Q: The target is ferrous iron transport protein A from Cyanophyceae, and the binder is a nanobody.

Target sequence: MKITTSIDELSLGSVGIVAGYSLIYGGYIGKLISKGLIPGTFFVLLNSDLVRGTVQIMLKEKIIILSKPEVNALCIDAATEDNQ

Starting nanobody: QVQLQESGGGLVQAGGSLRLSCAASGRTDNIFARGWYRQAPGKEREFVATINRAGITGYADSVKGRFTISRDNAKNTVYLQMNSLKPEDTAVYYCAAIRLFYDSDTGPPRGVKRYWGQGTQVTVSS

Here is the predicted structure of the unmutated complex.
């Protein structure tokens, strides 16, 4: 399995896919799962608060805010754009 | 292939309102989200608003409370109602559609494709 990027490397309005979790921040994995962030989940990055280190993301049926440790615990694949 | 056509841009005084439209045609199956982005001269394109397939909306902080994204699924069209416009809102506004693509019929989507319209100019005079 390959961890490609962190959520803070995405631009606003980009789509990410949950790839997995960082073991360094393993205490936050349960919180991410309870919020619906399991491998294979698509989300749109709506906002980043650089001061607090938090992000707001849109899932299929809800919008959630991730705390700085949750952001650090989340590993994502940046969605690959396929040109026509 | 998805084609997007924006309309409704123009010149407006600060404090005024405009409504942008974006009609989609072509392969519109599996559109995950529709949205609006903008690019001011000398700046990078920035996110403005999005609406997903379930109708959930999201906004950049700079436009919350002033802009509203909505859709008419029968017309395959999304709208951006822009109220209380400021000179800082001056930009070319682009609509976007995010379509999922799959490697197989039963697997998770492998990735996304983002389509852009040609852009419509919004100019807010002080």
């Amino acid at each position: 399995m390959k961890i490609t990027t962190s959520i803070d490397e995405l631009s606003l309005g980009s789509v990410g896919i949950v790839a997995g979790y960082s073991l360094i921040y393993g205490g936050y994995i349960g919180k991410l799962i309870s919020k619906g962030l399991i491998p294979g989940t698509f989300f749109v990055l709506l906002n980043s608060d650089l001061v607090r280190g938090t992000v707001q993301i849109m899932l299929k049926e809800k919008i959630i805010i991730l705390s700085k440790p949750e952001v650090n615990a989340l590993c994502i694949d940046a969605a690959t754009e396929d040109n026509q | 292939q998805v084609q997007l056509q924006e309309s409704g841009g123009g010149l407006v005084q600060a404090g005024g309102s405009l409504r942008l439209s974006c009609a989609a045609s072509g392969r519109t199956d599996n559109i995950f989200a529709r949205g609006w982005y903008r690019q001011a001269p000398g700046k990078e394109r920035e996110f403005v608003a999005t609406i997903n397939r379930a109708g959930i909306t999201g906004y950049a902080d700079s436009v919350k409370g002033r802009f509203t994204i909505s859709r008419d699924n029968a017309k395959n069209t999304v709208y951006l109602q822009m109220n209380s416009l400021k000179p800082e809102d001056t930009a070319v506004y682009y609509c976007a559609a995010i379509r999922l693509f799959y490697d197989s019929d039963t697997g998770p989507p492998r990735g996304v494709k983002r389509y852009w319209g040609q852009g419509t100019q919004v100019t807010v005079s002080s």

Where do they meet?

A: The site is mostly target strands, with hydrophobic V15, F42, V44, L46 and M58, plus loops around K60 and D82. The nanobody approaches with its CDR loops and framework residues such as Y37 and F47. Numbering is sequential along each chain, with no antibody scheme. All structures and outcomes here are computed predictions, not laboratory measurements.

Q: Taking the start as the incumbent, the design to beat, what does G58I do?

A: Binder G58, in CDR2, only grazes target L46. The mutant is expected to be a much weaker binder. It has no reliable modelled pose, so a lack of room for isoleucine is only a guess.

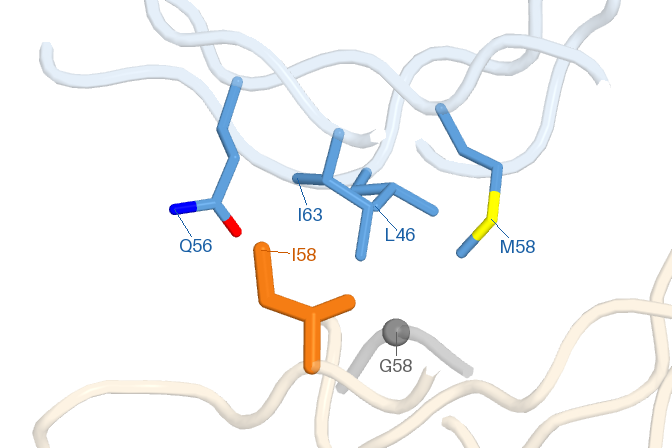
G58I is shown with target L46, Q56, M58 and I63, with the old residue gray, the new one orange and the target's residues blue. These views use one predicted model apiece and draw its polar contacts as dashes; only those that persist from model to model count as bonds in the text.

Q: What about A54V+V112D+K113Y?

A: Binder A54, in CDR2, skims target K60. In CDR3, V112 rests against target V15, F42 and A79, and K113 against target N83. Predicted binding is about the same. The pose shifts: V54 stays marginal, D112 keeps only target V15, and Y113 contacts target N83 and Q84, hydrogen-bonding to the former's backbone. Gains and losses may cancel.

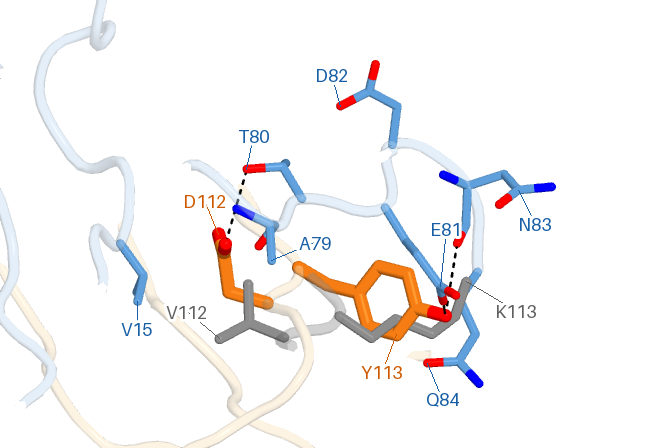
V112D and K113Y appear with target V15 and A79 through Q84.

Q: And Y115A?

A: Binder Y115, in CDR3, just reaches target Q84. The mutant scores about level with the incumbent. Alanine has no lasting target contact, and a few contacts change elsewhere. The ring probably contributes little in this design.

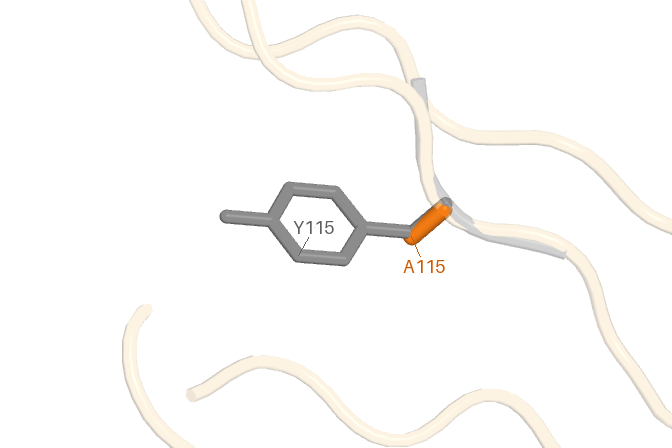
Y115A is shown with the old binder overlaid on the new pose and no target residue near enough to draw.

Q: How does V112K fare?

A: It replaces the valine lying against target V15, F42 and A79, and the predicted effect is neutral. Lysine contacts target V15 and T80, hydrogen-bonds to the V15 backbone, and forms salt bridges with target E81 and D82. Such charge pairs may only repay the cost of shedding water and fixing a flexible side chain.

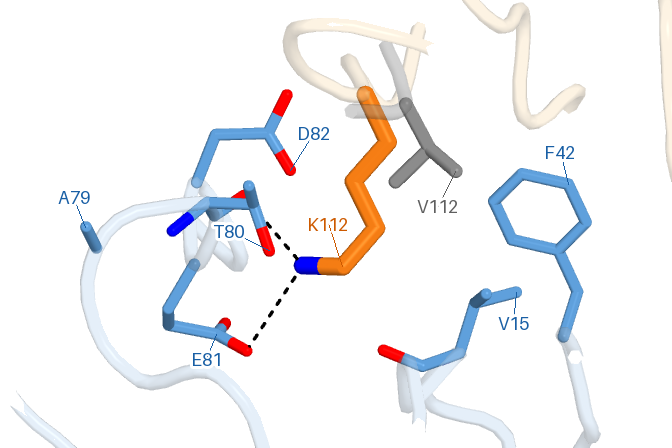
V112K is shown with target V15, F42 and A79 through D82.

Q: What happens with Y115N?

A: The tyrosine that brushes target Q84 gives way to a small polar residue. Predicted binding hardly changes. Like alanine, asparagine makes no steady target contact, again suggesting a dispensable side chain.

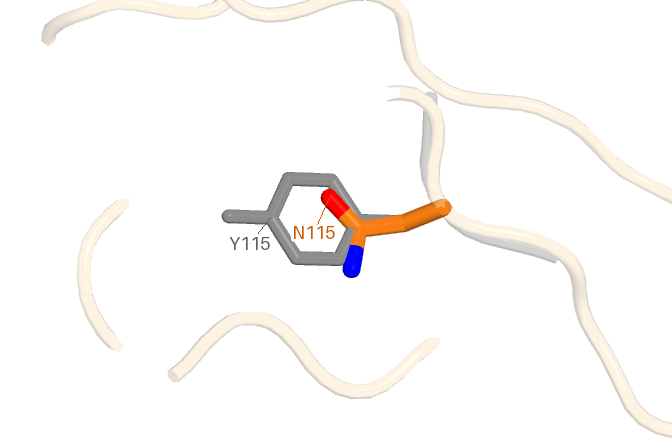
Y115N is shown with the old binder laid onto the new pose, without any target residue in drawing range.

Q: And N52E+F101H+V112H?

A: Binder N52, in CDR2, lies against target M58 and hydrogen-bonds to the backbone of target L59 and K60. In CDR3, F101 touches target D82, and V112 meets target V15, F42 and A79. This mutant is expected to bind about as well as the incumbent, still the starting design.

In a shifted pose, E52 keeps target M58 but loses those hydrogen bonds. H101 and the backbone of H112 both hydrogen-bond to target D82, which may compensate.

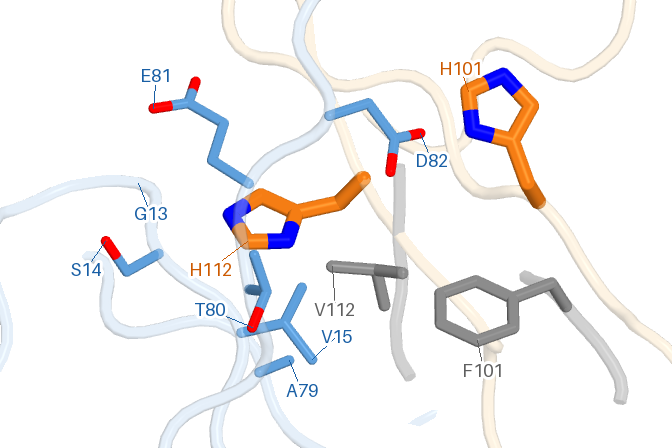
V112H and F101H appear with target G13 through V15 and A79 through D82.

Q: What does F32L do?

A: Binder F32, in CDR1, makes only glancing contact with target F42 and V44. The predicted effect is positive, and the mutant becomes the incumbent. Leucine settles against target V44, L59 and K60. Binder N52 and R53 also gain packing against target K60, and R53 adds a backbone hydrogen bond to it. A smaller, more adaptable hydrophobic side chain probably fits this surface better than a rigid ring, letting CDR2 close in.

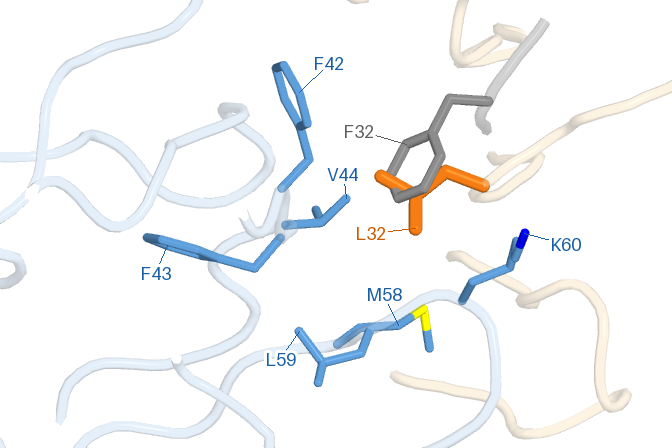
F32L is shown with target F42 through V44 and M58 through K60.

Q: What about T57A?

A: Binder T57, in CDR2, lightly touches target M58 and I63. The mutant scores above the incumbent, so T57A is carried forward with F32L. Alanine touches the same pair just as lightly. Elsewhere, binder L32 gains target F42 while binder I56 loses target K62. These contacts do not clearly explain the gain.

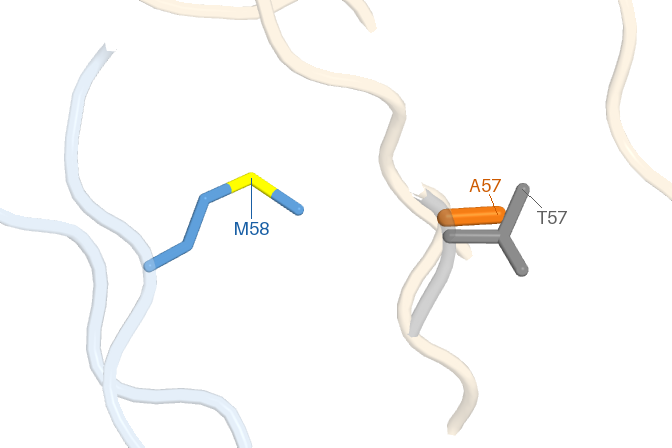
T57A is shown beside target M58.

Q: How does R53S+I56E+V112A compare?

A: In CDR2, R53 shares a backbone hydrogen bond with target K60 and a salt bridge with target E61, but its positive charge sits close to that lysine's. Binder I56 rests on target I63, and V112 on target V15 and F42. Predicted binding is stronger, and all three mutations join the incumbent.

S53 keeps the backbone pairing and adds a hydrogen bond to the target K60 backbone. E56 lies along target K62 and I63 and hydrogen-bonds to their backbone. A112 keeps target F42 and pairs its backbone with that of target E81. Relieved repulsion and added hydrogen bonding are plausible reasons, but no single mutation can take the credit.

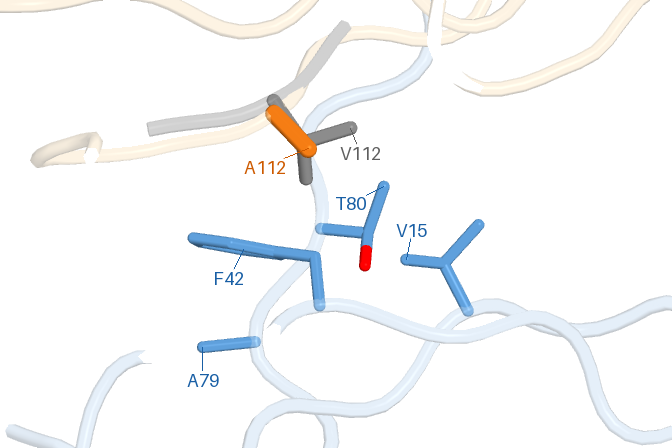
V112A is shown with target V15, F42, A79 and T80.

Q: And G58M?

A: In the incumbent, binder G58 is just within reach of target L46, M58 and I63. The predicted effect is strongly negative. The new methionine contacts target L46, while binder F47 loses its contact with that leucine. As with isoleucine, a side chain here probably crowds a close-fitting spot.

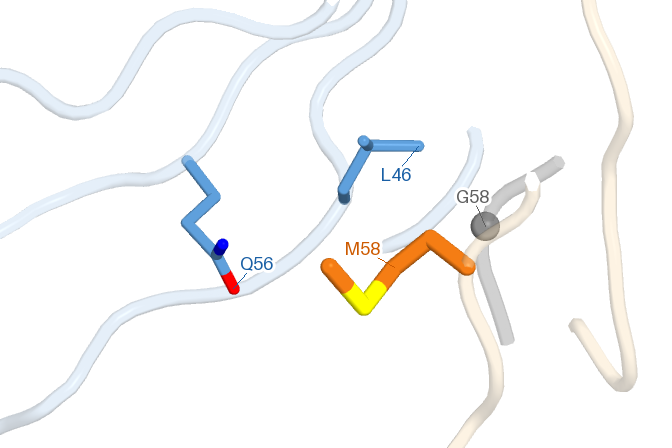
G58M is shown with target L46 and Q56.

Q: What happens with S53T+G58S+G111D?

A: Binder S53 hydrogen-bonds to the target K60 backbone, G58 skims target L46, M58 and I63, and G111 in CDR3 grazes target F42. The mutant scores far below the incumbent. T53 keeps its backbone pairing but loses the additional hydrogen bond, and D111 remains peripheral. S58 contacts target L46, which binder F47 again loses. That echo of G58M suggests even serine is too large, although the other mutations may contribute.

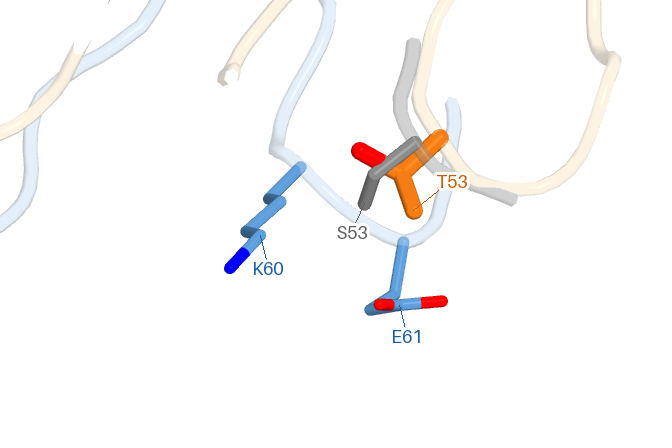
S53T is shown with target K60 and E61.

Q: What about N52W+G58M+R110V?

A: Binder N52 now contacts target M58 and K60 and hydrogen-bonds to the target L59 backbone. G58 sits by target L46, M58 and I63, and R110 in CDR3 brushes target F42. Predicted binding is far weaker. The pose is too uncertain to read contacts from. G58M alone is already very costly, so the share of the other two is unknown.

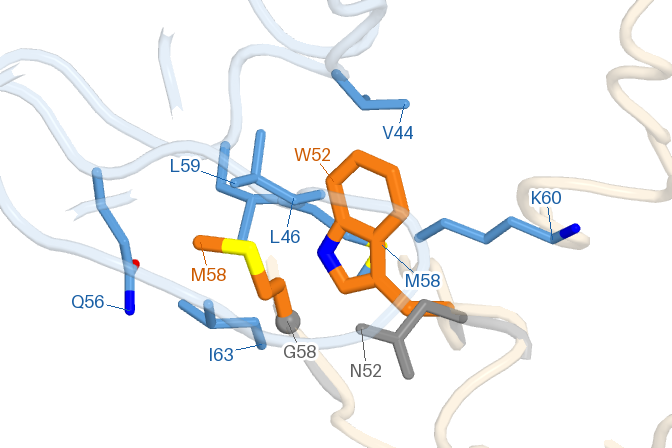
N52W and G58M are overlaid on the incumbent's pose, with target V44, L46, Q56, M58, L59, K60 and I63.

Q: And T50K+Y59I+R114K?

A: In CDR2, T50 leans on target M58 and Y59 skims target L46. In CDR3, R114 hydrogen-bonds to the target G13 backbone, forms a salt bridge with target D82, and pairs its backbone with target E81 and N83. The mutant is expected to be a weaker binder.

K50 reaches target G13, V44 and M58, I59 has no steady contact, and K114 retains only the backbone bond to target N83. Lysine keeps arginine's charge but lacks its broad hydrogen-bonding group, which may explain part of the loss.

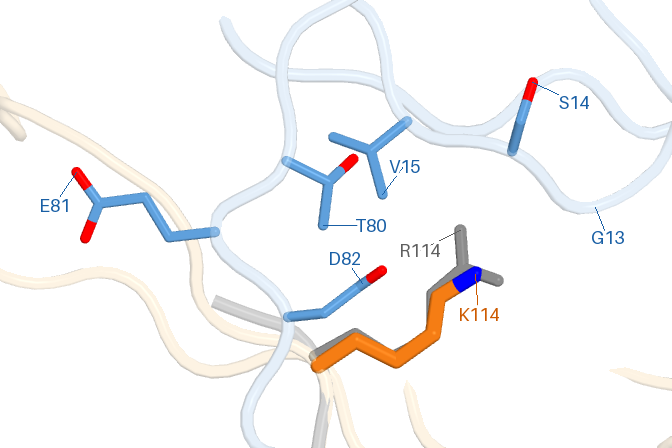
R114K is shown with target G13 through V15 and T80 through D82.

Q: What does N52L do?

A: It removes the amide that sits against target M58 and K60 and bonds to the target L59 backbone. The predicted effect is large and negative, and no dependable pose emerges. Leucine is similar in size but its side chain cannot hydrogen-bond. Glutamate also loses the bonding, yet is tolerated in an earlier combination with a shifted pose, so the trouble may be placing a nonpolar group beside polar backbone.

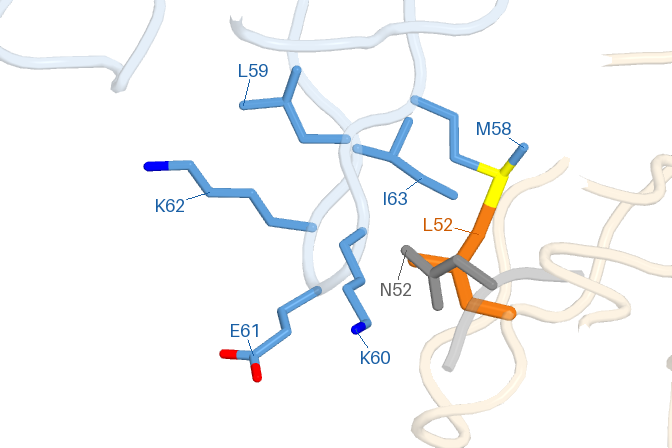
N52L is shown with target M58 through I63.

Q: How does A57W+P109M+A112N fare?

A: Binder A57 lightly touches target M58 and I63. In CDR3, P109 and A112 both rest on target F42, and A112 pairs its backbone with target E81. The mutant scores below the incumbent. W57 adds no real contact, M109 leaves the target, and N112 keeps target F42 but loses the backbone bond. The CDR3 losses are a likely cause, though none is isolated.

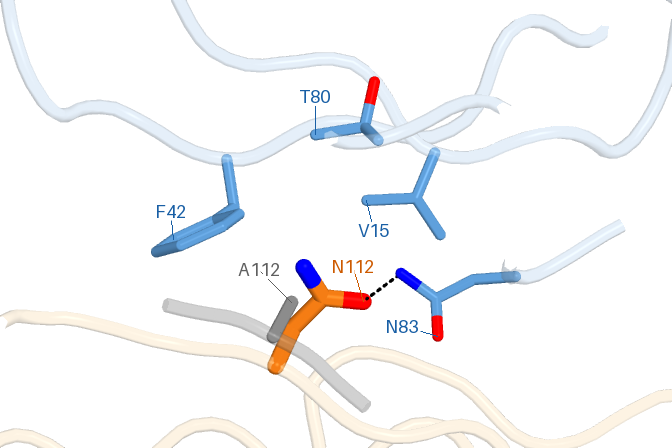
A112N is shown with target V15, F42, T80 and N83.

Q: What about L32D+A33V+R114Q?

A: Binder L32 covers target F42, F43, V44, L59 and K60, while its neighbor A33 grazes target V44 and M58. Binder R114 links target G13 with E81, D82 and N83. Predicted binding is weaker.

D32 gains a salt bridge with target K60 but loses target F43, V44 and L59. V33 contacts target F42, V44 and M58, while Q114 merely brushes target V15, and binder P109 loses target F42. The new contacts apparently cannot replace the lost hydrophobic cover and arginine network.

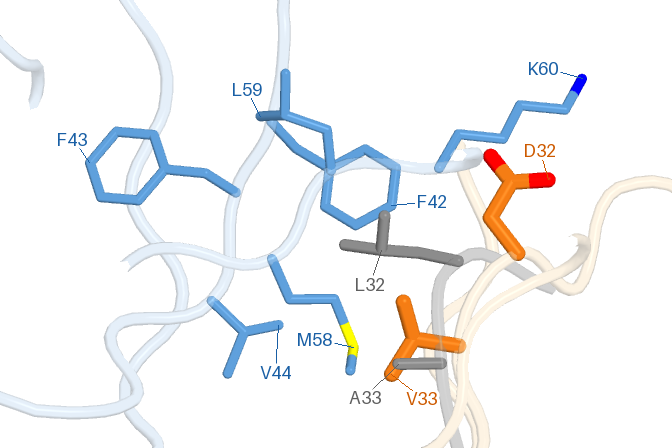
L32D and A33V appear with target F42 through V44 and M58 through K60.

Q: Which design ranks highest overall?

A: The one carrying F32L+R53S+I56E+T57A+V112A. It has a confidently modelled interface and is expected to be a much stronger binder than the start.

Its sequence: QVQLQESGGGLVQAGGSLRLSCAASGRTDNILARGWYRQAPGKEREFVATINSAGEAGYADSVKGRFTISRDNAKNTVYLQMNSLKPEDTAVYYCAAIRLFYDSDTGPPRGAKRYWGQGTQVTVSS

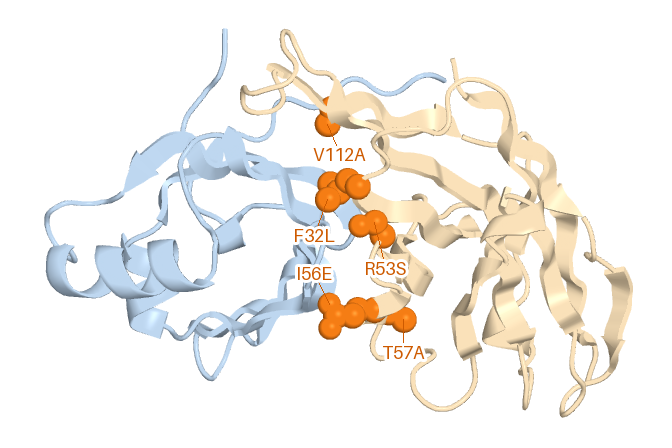
The whole final complex is shown with the target pale blue, the binder pale orange and the side chains that differ from the start as orange spheres.

Q: So what does this target want from a binder?

A: The predictions favor compact hydrophobic residues over its strands. Leucine is preferred to phenylalanine at binder position 32, against target F42 through V44. In the best design, binder L100, P109 and A112 also meet target F42, I98 meets target V15, and framework Y37 and F47 cover target G13, with F47 reaching target L46.

Around that patch, they favor polar side chains that reach the target's backbone: N52, S53 and E56 along target L59 through I63, and R114 between target G13 and the acidic loop at D82. Of these, only N52 is supported by a single mutation. Alanine is preferred to threonine at binder position 57, and position 115 appears tolerant, at least in the starting design.

They argue against replacing binder G58 or putting a hydrophobic residue at 52, and, less certainly, against disturbing binder P109 or R114. Added salt bridges bring no predicted gain in mutants that also give up hydrophobic packing.